# Antibody Fv design against a SnoaL-like domain-containing protein

Target, a SnoaL-like domain-containing protein: MTIAEIAKDFTELLKQGENEAAAEKYNSDDIVSYEAMEGPMAISRGKEALRQKGQWWQENNEVHGGSVEGPYVNGDQFAVRFKFDITPKATGERVTMDEVGLYTVKNGKITEERFYY

Starting Fv, numbered sequentially along each chain: VH: QVQLQQSGPRLVRPSQTLSLTCAISGDSIRYRFSAWSWIRQSPSRGLEWLGRTRPSSRKPNDYAVSVKSRITVNPDTSRNQFTLQLNSVTPEDTALYYCARENILYGIFDIWGQGTLVTVSS VL: QSALTQPASVSGSPGQSITISCTGTSSGIKKIDFVSWYQQHPDKAPKVLLYEVFPDDSGVSSRFSGSKSGNTASLTISGLQAEDQADYHCSSLAPNKQLVFGGGTKLTVL

The predicted pose of the binder on its target:
């Protein structure tokens, strides 16, 4: 598959709320995920750690709405914009997460994701 | 790099108002994922969160139930600082006072001031 | 009375692992969703501990790790070192946007 085909299918799964399916299909075993802020999950390594981070996020945030826009492909990378209205349970502070995820593809798999917010 | 610099009197008389200032450098008090808190520490109660302000939000401040009737936290966005006012103090308010930045996504206090030991006594 | 209970003290020898617990009370915090940990050396401000919340599968991990089970969160320090001697505080959100700290744990490295 081309990077454009991977990015399109990955992003379509995210738009449908199929986050675990997207990760299972496209994440490499050695994927690394970087968050923009310091915190307990600022860096996560491997598919299992990312699955646990996603599960933690779902359990610890109330989602009021949101959108996923993209993909925007360039070379071996693609970007996706996430805009979610959430209330983190850790603080009870309703905020808008407006962030960009940048994904790096090697050998048909995502090896790095990096979030900007 | 971000620093929180505290100032204010170190001795306060019973029944008076304790007033402390926290000046922020290297960051904006208006950053949307930050809240700004006062926390105190004493041997008898350990660390005790007192209240927070969120100048990037339209929501009212949150205050600890134990001090809610006596506390005010005021942001001053033009000076990039925030203050603590604690009215009607008693010797039980003697503590080491900290200001801190809170990451509201994770509920962590990632930057702390140096602390101000405030003694309440005659 | 704190809604989070910590042991007053724990001790260990260099190279060993120790665990510090943080337990919600039935009248305060009935379910711990997220707990943060702070290390405090004498005469210093507390410092947030940035650690792996979940063990990775690489076999290489930070000396500090966090876990939870039921209404108890735990901080584990492996490979104990002299500089780990400090006070450790947990924190979590209680109902009605009340941030709370545990009573603190003094770690002594023997």
């Amino acid at each position: 598959m081309t990077i454009a085909e991977i990015a399109k299918d990955f992003t379509e799964l995210l738009k449908q709320g199929e986050n675990e399916a997207a990760a299972e299909k496209y994440n490499s075993d050695d994927i690394v995920s970087y968050e923009a802020m310091e915190g307990p999950m600022a860096i996560s390594r491997g598919k299992e750690a990312l699955r646990q981070k996603g599960q933690w996020w779902q359990e610890n945030n109330e989602v009021h709405g949101g959108s996923v826009e993209g993909p925007y492909v360039n070379g071996d990378q693609f970007a996706v914009r996430f805009k979610f209205d959430i209330t983190p349970k850790a603080t009870g502070e309703r905020v808008t997460m407006d962030e960009v995820g940048l994904y790096t593809v090697k050998n048909g798999k995502i090896t790095e994701e990096r979030f900007y917010y | 790099q971000v620093q929180l610099q505290q100032s204010g009197p170190r001795l306060v008389r019973p029944s008076q108002t304790l007033s402390l200032t926290c000046a922020i450098s290297g960051d904006s008090i208006r950053y949307r994922f930050s809240a700004w808190s006062w926390i105190r520490q004493s041997p008898s109660r350990g660390l005790e969160w007192l209240g927070r302000t969120r100048p990037s939000s339209r929501k009212p401040n949150d205050y600890a139930v134990s001090v809610k009737s006596r506390i005010t936290v005021n942001p001053d966005t033009s000076r990039n600082q925030f203050t603590l006012q604690l009215n009607s103090v008693t010797p039980e308010d003697t503590a080491l006072y900290y200001c801190a930045r809170e990451n509201i996504l994770y509920g962590i206090f990632d930057i702390w001031g140096q602390g101000t030991l405030v003694t309440v006594s005659s | 009375q704190s809604a989070l209970t910590q042991p007053a003290s724990v001790s260990g020898s260099p190279g060993q692992s120790i665990t510090i617990s943080c337990t919600g009370t039935s009248s305060g915090i009935k379910k711990i969703d997220f707990v943060s940990w702070y290390q405090q050396h004498p005469d210093k401000a507390p410092k947030v501990l940035l650690y792996e919340v979940f063990p990775d599968d690489s076999g290489v991990s930070s000396r500090f790790s966090g876990s939870k089970s039921g209404n108890t969160a735990s901080l584990t320090i492996s490979g104990l070192q002299a500089e780990d001697q400090a006070d450790y505080h947990c924190s979590s959100l209680a109902p009605n946007k009340q941030l709370v700290f545990g009573g603190g744990t003094k770690l002594t490295v023997l």

All structures and binding effects described here were computed, and none should be taken as an experimental observation.

## The CDR-H3 tip and its surroundings

The first mutant carried VH L105V and VL Y51L, and its predicted affinity fell below that of the starting design. In CDR-H3, VH L105 had rested against target M97, which the shorter valine only grazed. In the framework, VL L51 reached target M41, where tyrosine had merely brushed P40. Lost hydrophobic reach at VH 105 was a plausible cause, though the replacements were not separated. The starting design remained the incumbent.

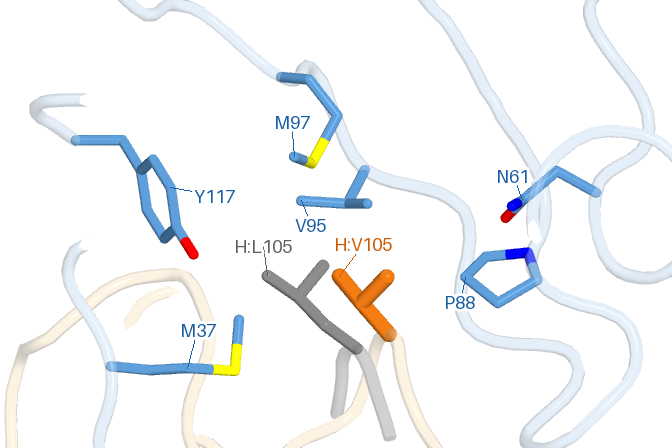
VH L105V near target M37, N61, P88 and M97, with the old side chain gray, the new one orange and target residues blue. Here and below, any dashes link polar atoms that lie close in one sampled model; the text counts only contacts that most of the models share.

The mutant with VH L105I and VL V53H was predicted to associate with the target more readily than the incumbent. VH I105 exchanged the packing on target M97 for packing on M37 and a backbone hydrogen bond to N60. In CDR-L2, VL H53 gave up valine's contact with target M41 and found no lasting partner. The contacts suggested that isoleucine's branching suited the site, but neither replacement could be credited alone. Both were carried forward.

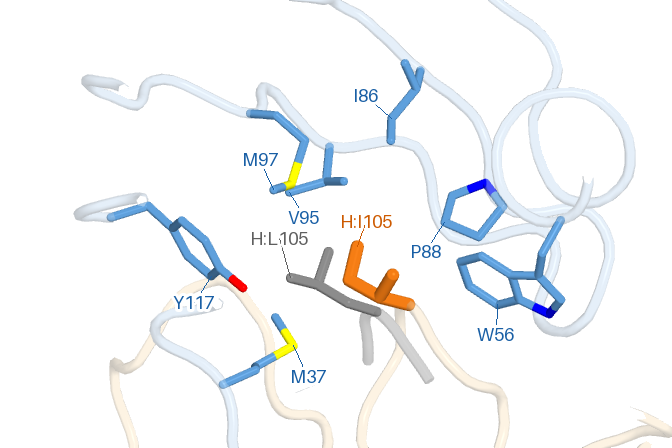
VH L105I among target M37, W56, P88 and M97.

Computationally, the mutant carrying VH F33I and VH Y106F bound far less favorably than the incumbent. In CDR-H1, VH F33 had spanned target M37, V95, M97 and Y117, whereas isoleucine reached only M97 and Y117. VH F106 kept tyrosine's packing on target M37, M41 and W56, but the salt bridge from VH R52 to target E93 disappeared. Either the missing ring or the missing hydroxyl could have been responsible, and both replacements were dropped.

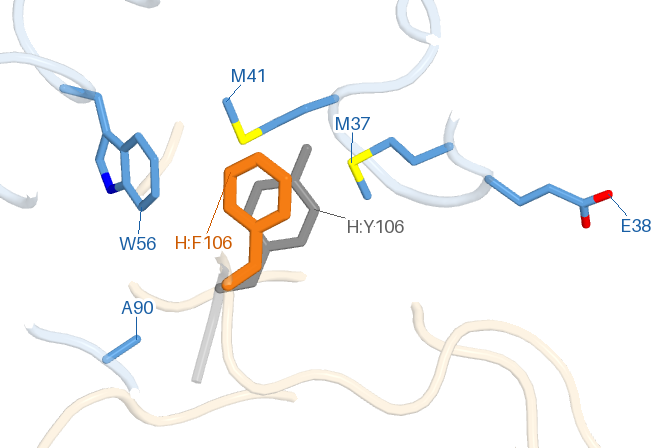
VH Y106F beside target M37, M41 and W56.

With VH K59Y and VH I105Y, predicted affinity fell steeply. In CDR-H2, VH K59 had formed a salt bridge with target E93, while VH I105 had lain against target M37. The mutant could not be placed reliably on the target, so its contacts offered no explanation. Lost charge pairing and crowding at the loop tip were both possible. The incumbent stood.

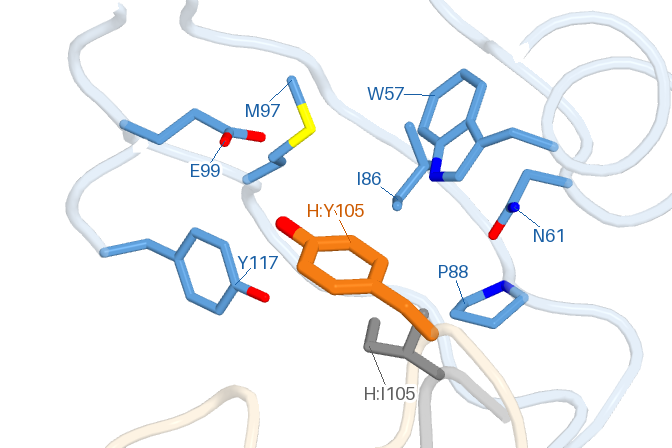
VH I105Y with target W57, N61, I86 and M97.

## The light-chain loops and neighbouring VH positions

The VL D57I mutant was expected to associate about as readily as the incumbent. This CDR-L2 aspartate had touched target A49, and isoleucine extended that contact to M41 and K53. The extra nonpolar surface apparently added little at this site, and the replacement was not kept.

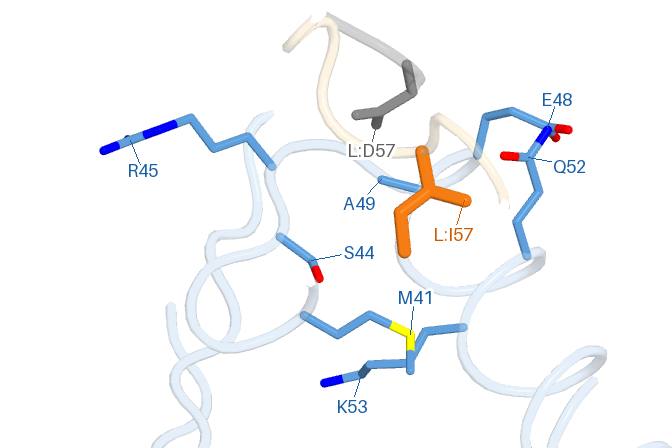
VL D57I near target M41, A49 and K53.

In the calculations, the mutant carrying VH I104L and VL F34Y bound comparably to the incumbent. VH L104 retained the backbone hydrogen bond to target T91 and the packing on E93, but lost V95. In CDR-L1, VL Y34 stayed against target K89 and A90 while losing N60. These conservative replacements may have been tolerated because the backbone bond and the aromatic ring survived. Neither was adopted.

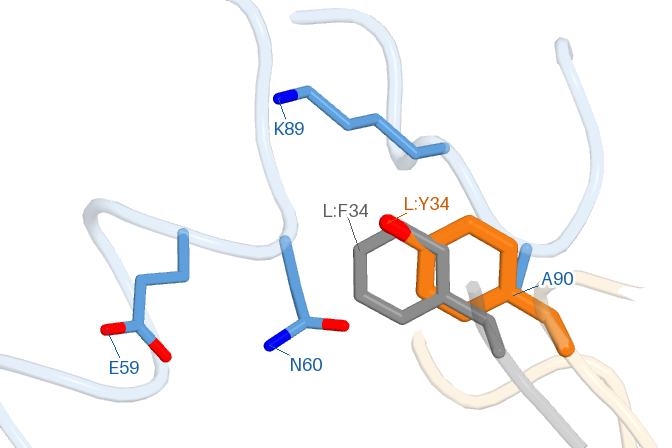
VL F34Y beside target N60, K89 and A90.

When the binder carried VH N103G and VL L93I, its modelled affinity dropped sharply. VH N103 had only skimmed target M37 and T91, while VL L93 in CDR-L3 had leaned on target A90 and T91. Neither new residue held a contact, the binder shifted, and VH R52 lost its salt bridge to target E93. Glycine may have loosened CDR-H3, or isoleucine may have fitted the leucine site poorly. The incumbent was retained.

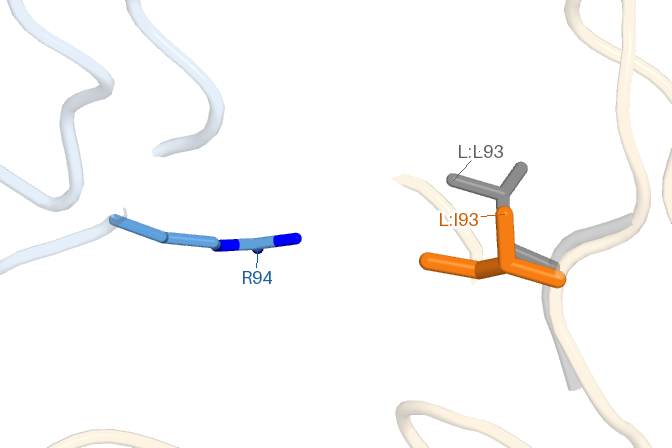
VL L93I and target R94, with the incumbent overlaid on the mutant's pose.

The mutant combining VH F33T and VL F54T was predicted to engage the target about as readily as the incumbent. Of phenylalanine's broad hydrophobic footprint, VH T33 kept only target V95. In CDR-L2, VL T54 surrendered target M41 and W56 and just grazed P40. New packing by VH Y31 on target Y117 and VH R32 on target T96 may have compensated. The ring at VH 33 thus appeared dispensable in this setting, but neither replacement was kept.

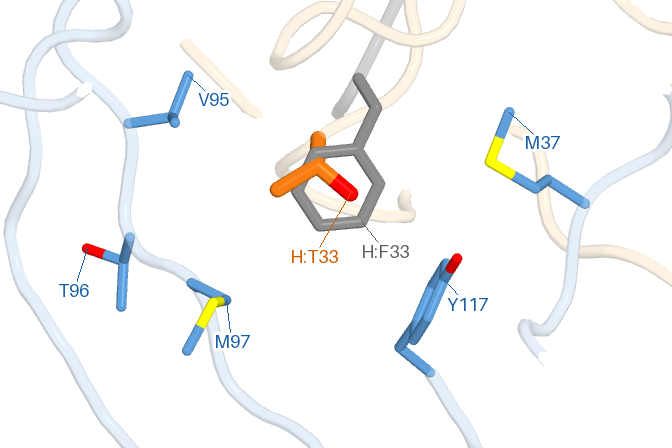
VH F33T near target M37, V95, M97 and Y117.

## CDR-H3 along target M37 and T91

Computationally, the VH E102M mutant bound more favorably than the incumbent. Glutamate had scarcely reached target T91, whereas methionine settled against it, and VH R32 gained a hydrogen bond to the backbone of target T96. A flexible, uncharged side chain probably suited the threonine methyl group better than a carboxylate, which is costly to withdraw from water. This mutant became the incumbent.

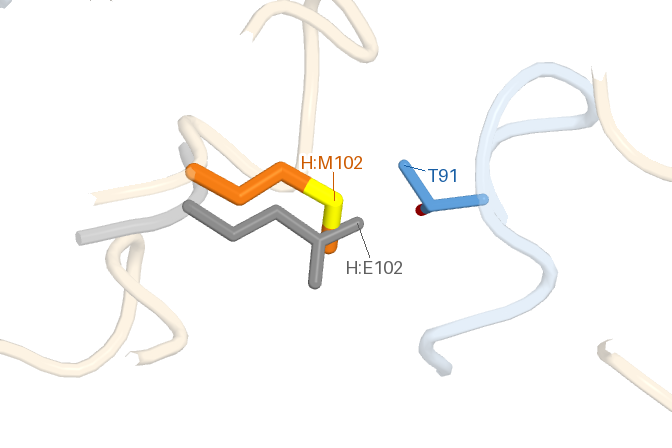
VH E102M next to target T91.

With VH I105T, predicted affinity fell. In this incumbent, isoleucine lay against target M37 and W56, and threonine kept only W56. Neighbouring VH Y106 also lost target M37, although it gained a hydrogen bond to the backbone of P40. The smaller, more polar side chain seemed to cover this hydrophobic patch less well, so isoleucine stayed.

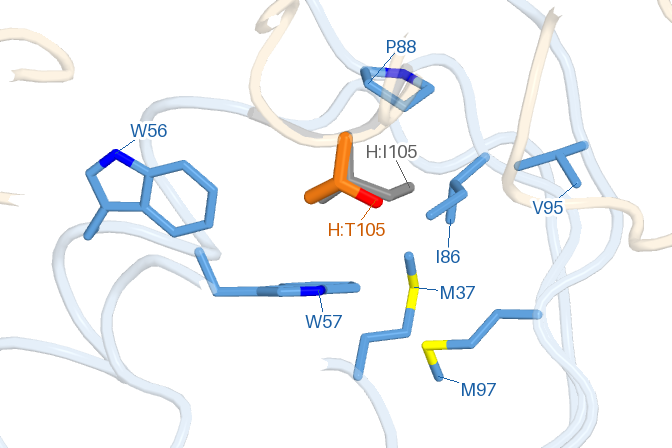
VH I105T among target M37, W56, P88 and M97.

The mutant with VH G107L and VL F34K was predicted to associate much less readily than the incumbent. VH L107 pressed against target A90 and T91, which glycine had only brushed, and VH M102 lost its hold on target T91. VL K34 kept target A90 and formed a hydrogen bond to N60, but lost the ring's packing on N60 and K89. Crowding by leucine, or a positive charge near target K89, could have contributed. Both replacements were discarded.

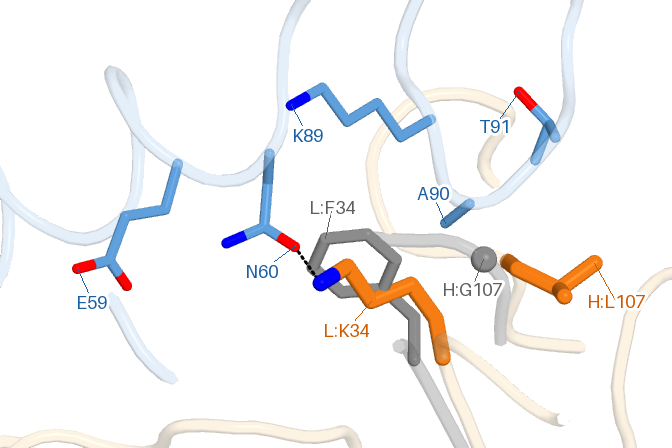
VL F34K and VH G107L with target N60, K89, A90 and T91.

As modelled, the VH R101E mutant bound comparably to the incumbent. Arginine had formed a salt bridge with target E38, while glutamate made no stable contact. Tolerance of a full charge reversal suggested that the bridge contributed little. Arginine was retained.

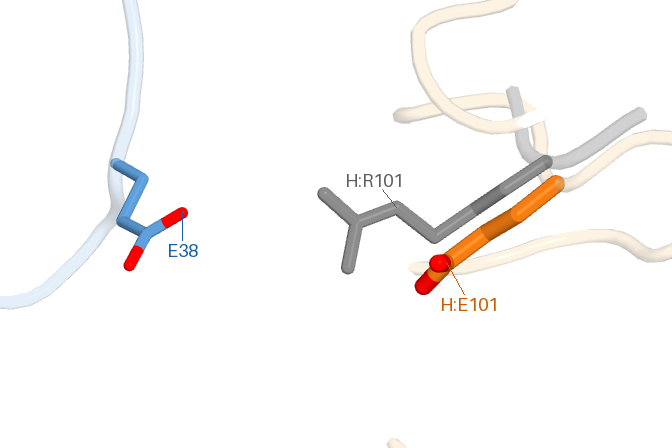
VH R101E and target E38.

When the binder carried VH G107L alone, its predicted affinity fell a long way. Leucine leaned on target A90, but the binder moved, breaking the salt bridge from VH R52 to target E93 and the hydrogen bond from VH R54 to the target R94 backbone. This replacement was therefore harmful even without VL F34K. Glycine probably allowed a close approach or a loop shape that leucine could not, and it stayed.

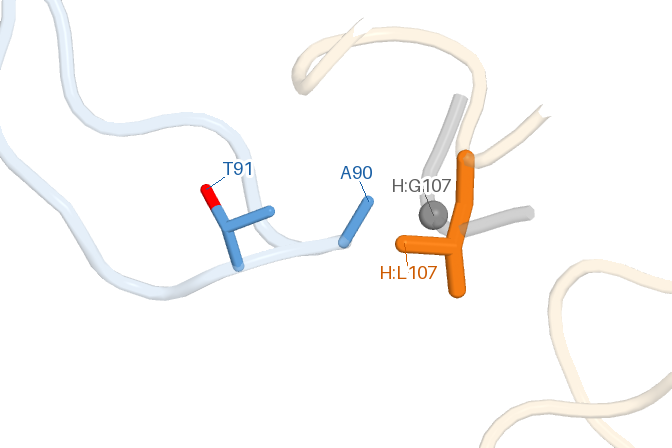
VH G107L beside target A90 and T91.

The mutant pairing VH N103Y with VH I108L was expected to associate more readily than the incumbent. Where asparagine had made only glancing contacts, VH Y103 packed against target M37 and Y117 and formed a hydrogen bond to Y117. VH L108 lightly touched target M37, whereas isoleucine had had no regular partner. VH R52 gained a hydrogen bond to the target T91 backbone, while VH F33 and VH I105 relinquished target M37. Tyrosine's ring and hydroxyl plausibly suited this mixed surface, though its effect was not isolated. Both replacements were carried forward.

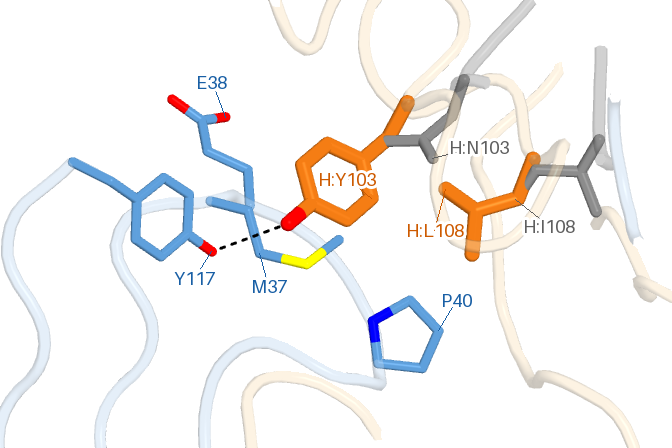
VH N103Y and VH I108L near target M37, E38, P40 and Y117.

Computationally, VH R101E on this new background bound comparably to the incumbent. Neither arginine nor glutamate now held a target contact, consistent with a minor role for this position. The replacement was not adopted.

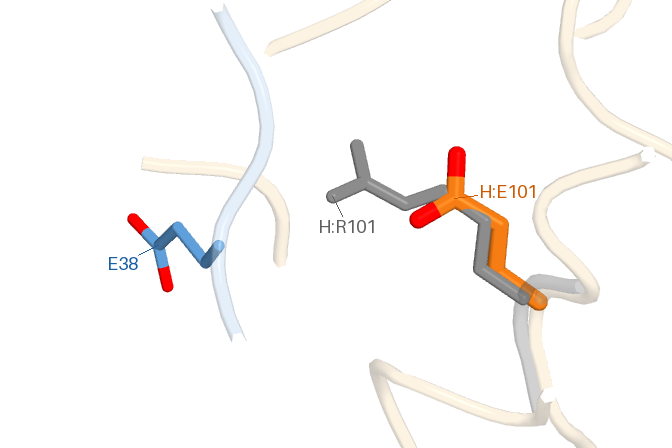
VH R101E shown with target E38.

## The interface as a whole

The best design carried VH E102M, N103Y, L105I and I108L together with VL V53H. It was predicted to bind far better than the starting design, with a confidently modelled interface.

Final Fv: VH: QVQLQQSGPRLVRPSQTLSLTCAISGDSIRYRFSAWSWIRQSPSRGLEWLGRTRPSSRKPNDYAVSVKSRITVNPDTSRNQFTLQLNSVTPEDTALYYCARMYIIYGLFDIWGQGTLVTVSS VL: QSALTQPASVSGSPGQSITISCTGTSSGIKKIDFVSWYQQHPDKAPKVLLYEHFPDDSGVSSRFSGSKSGNTASLTISGLQAEDQADYHCSSLAPNKQLVFGGGTKLTVL

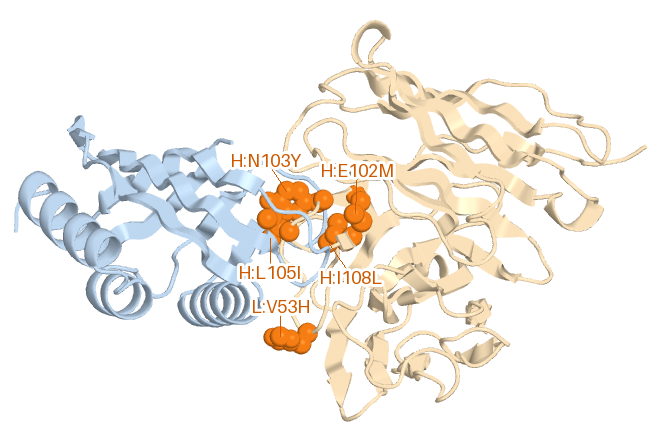
The final complex, with the target pale blue, the binder pale orange and side chains that differ from the start as orange spheres.

The predictions favored a largely hydrophobic CDR-H3: methionine at VH 102 against target T91, an aliphatic residue at VH 104 with its backbone bonded to that threonine, and tyrosines at VH 103 and 106 covering target M37, M41, W56 and Y117. Of the gains, only that from methionine was isolated. At VH 105 they favored isoleucine over threonine, although it had no firm target contact in the final complex.

Around this core, the favored design kept positive charge at VH R52 and R54 against target E93, and hydrogen bonds from VH Y31 and R32 to the target backbone. The aromatic VL F34, Y51 and F54 gathered around target W56. VH 101 and VL 57 were largely indifferent to the replacements tried.

The predictions argued against the bulk of leucine at VH G107 and a small polar residue at VH 105. Less certainly, because each came with a second replacement, they also disfavored valine or tyrosine at VH 105, glycine at VH 103, and the pairing of VH F33I with Y106F. Several of the steepest predicted losses coincided with breaking the VH R52 salt bridge to target E93, so added packing was best sought where it left that pairing intact.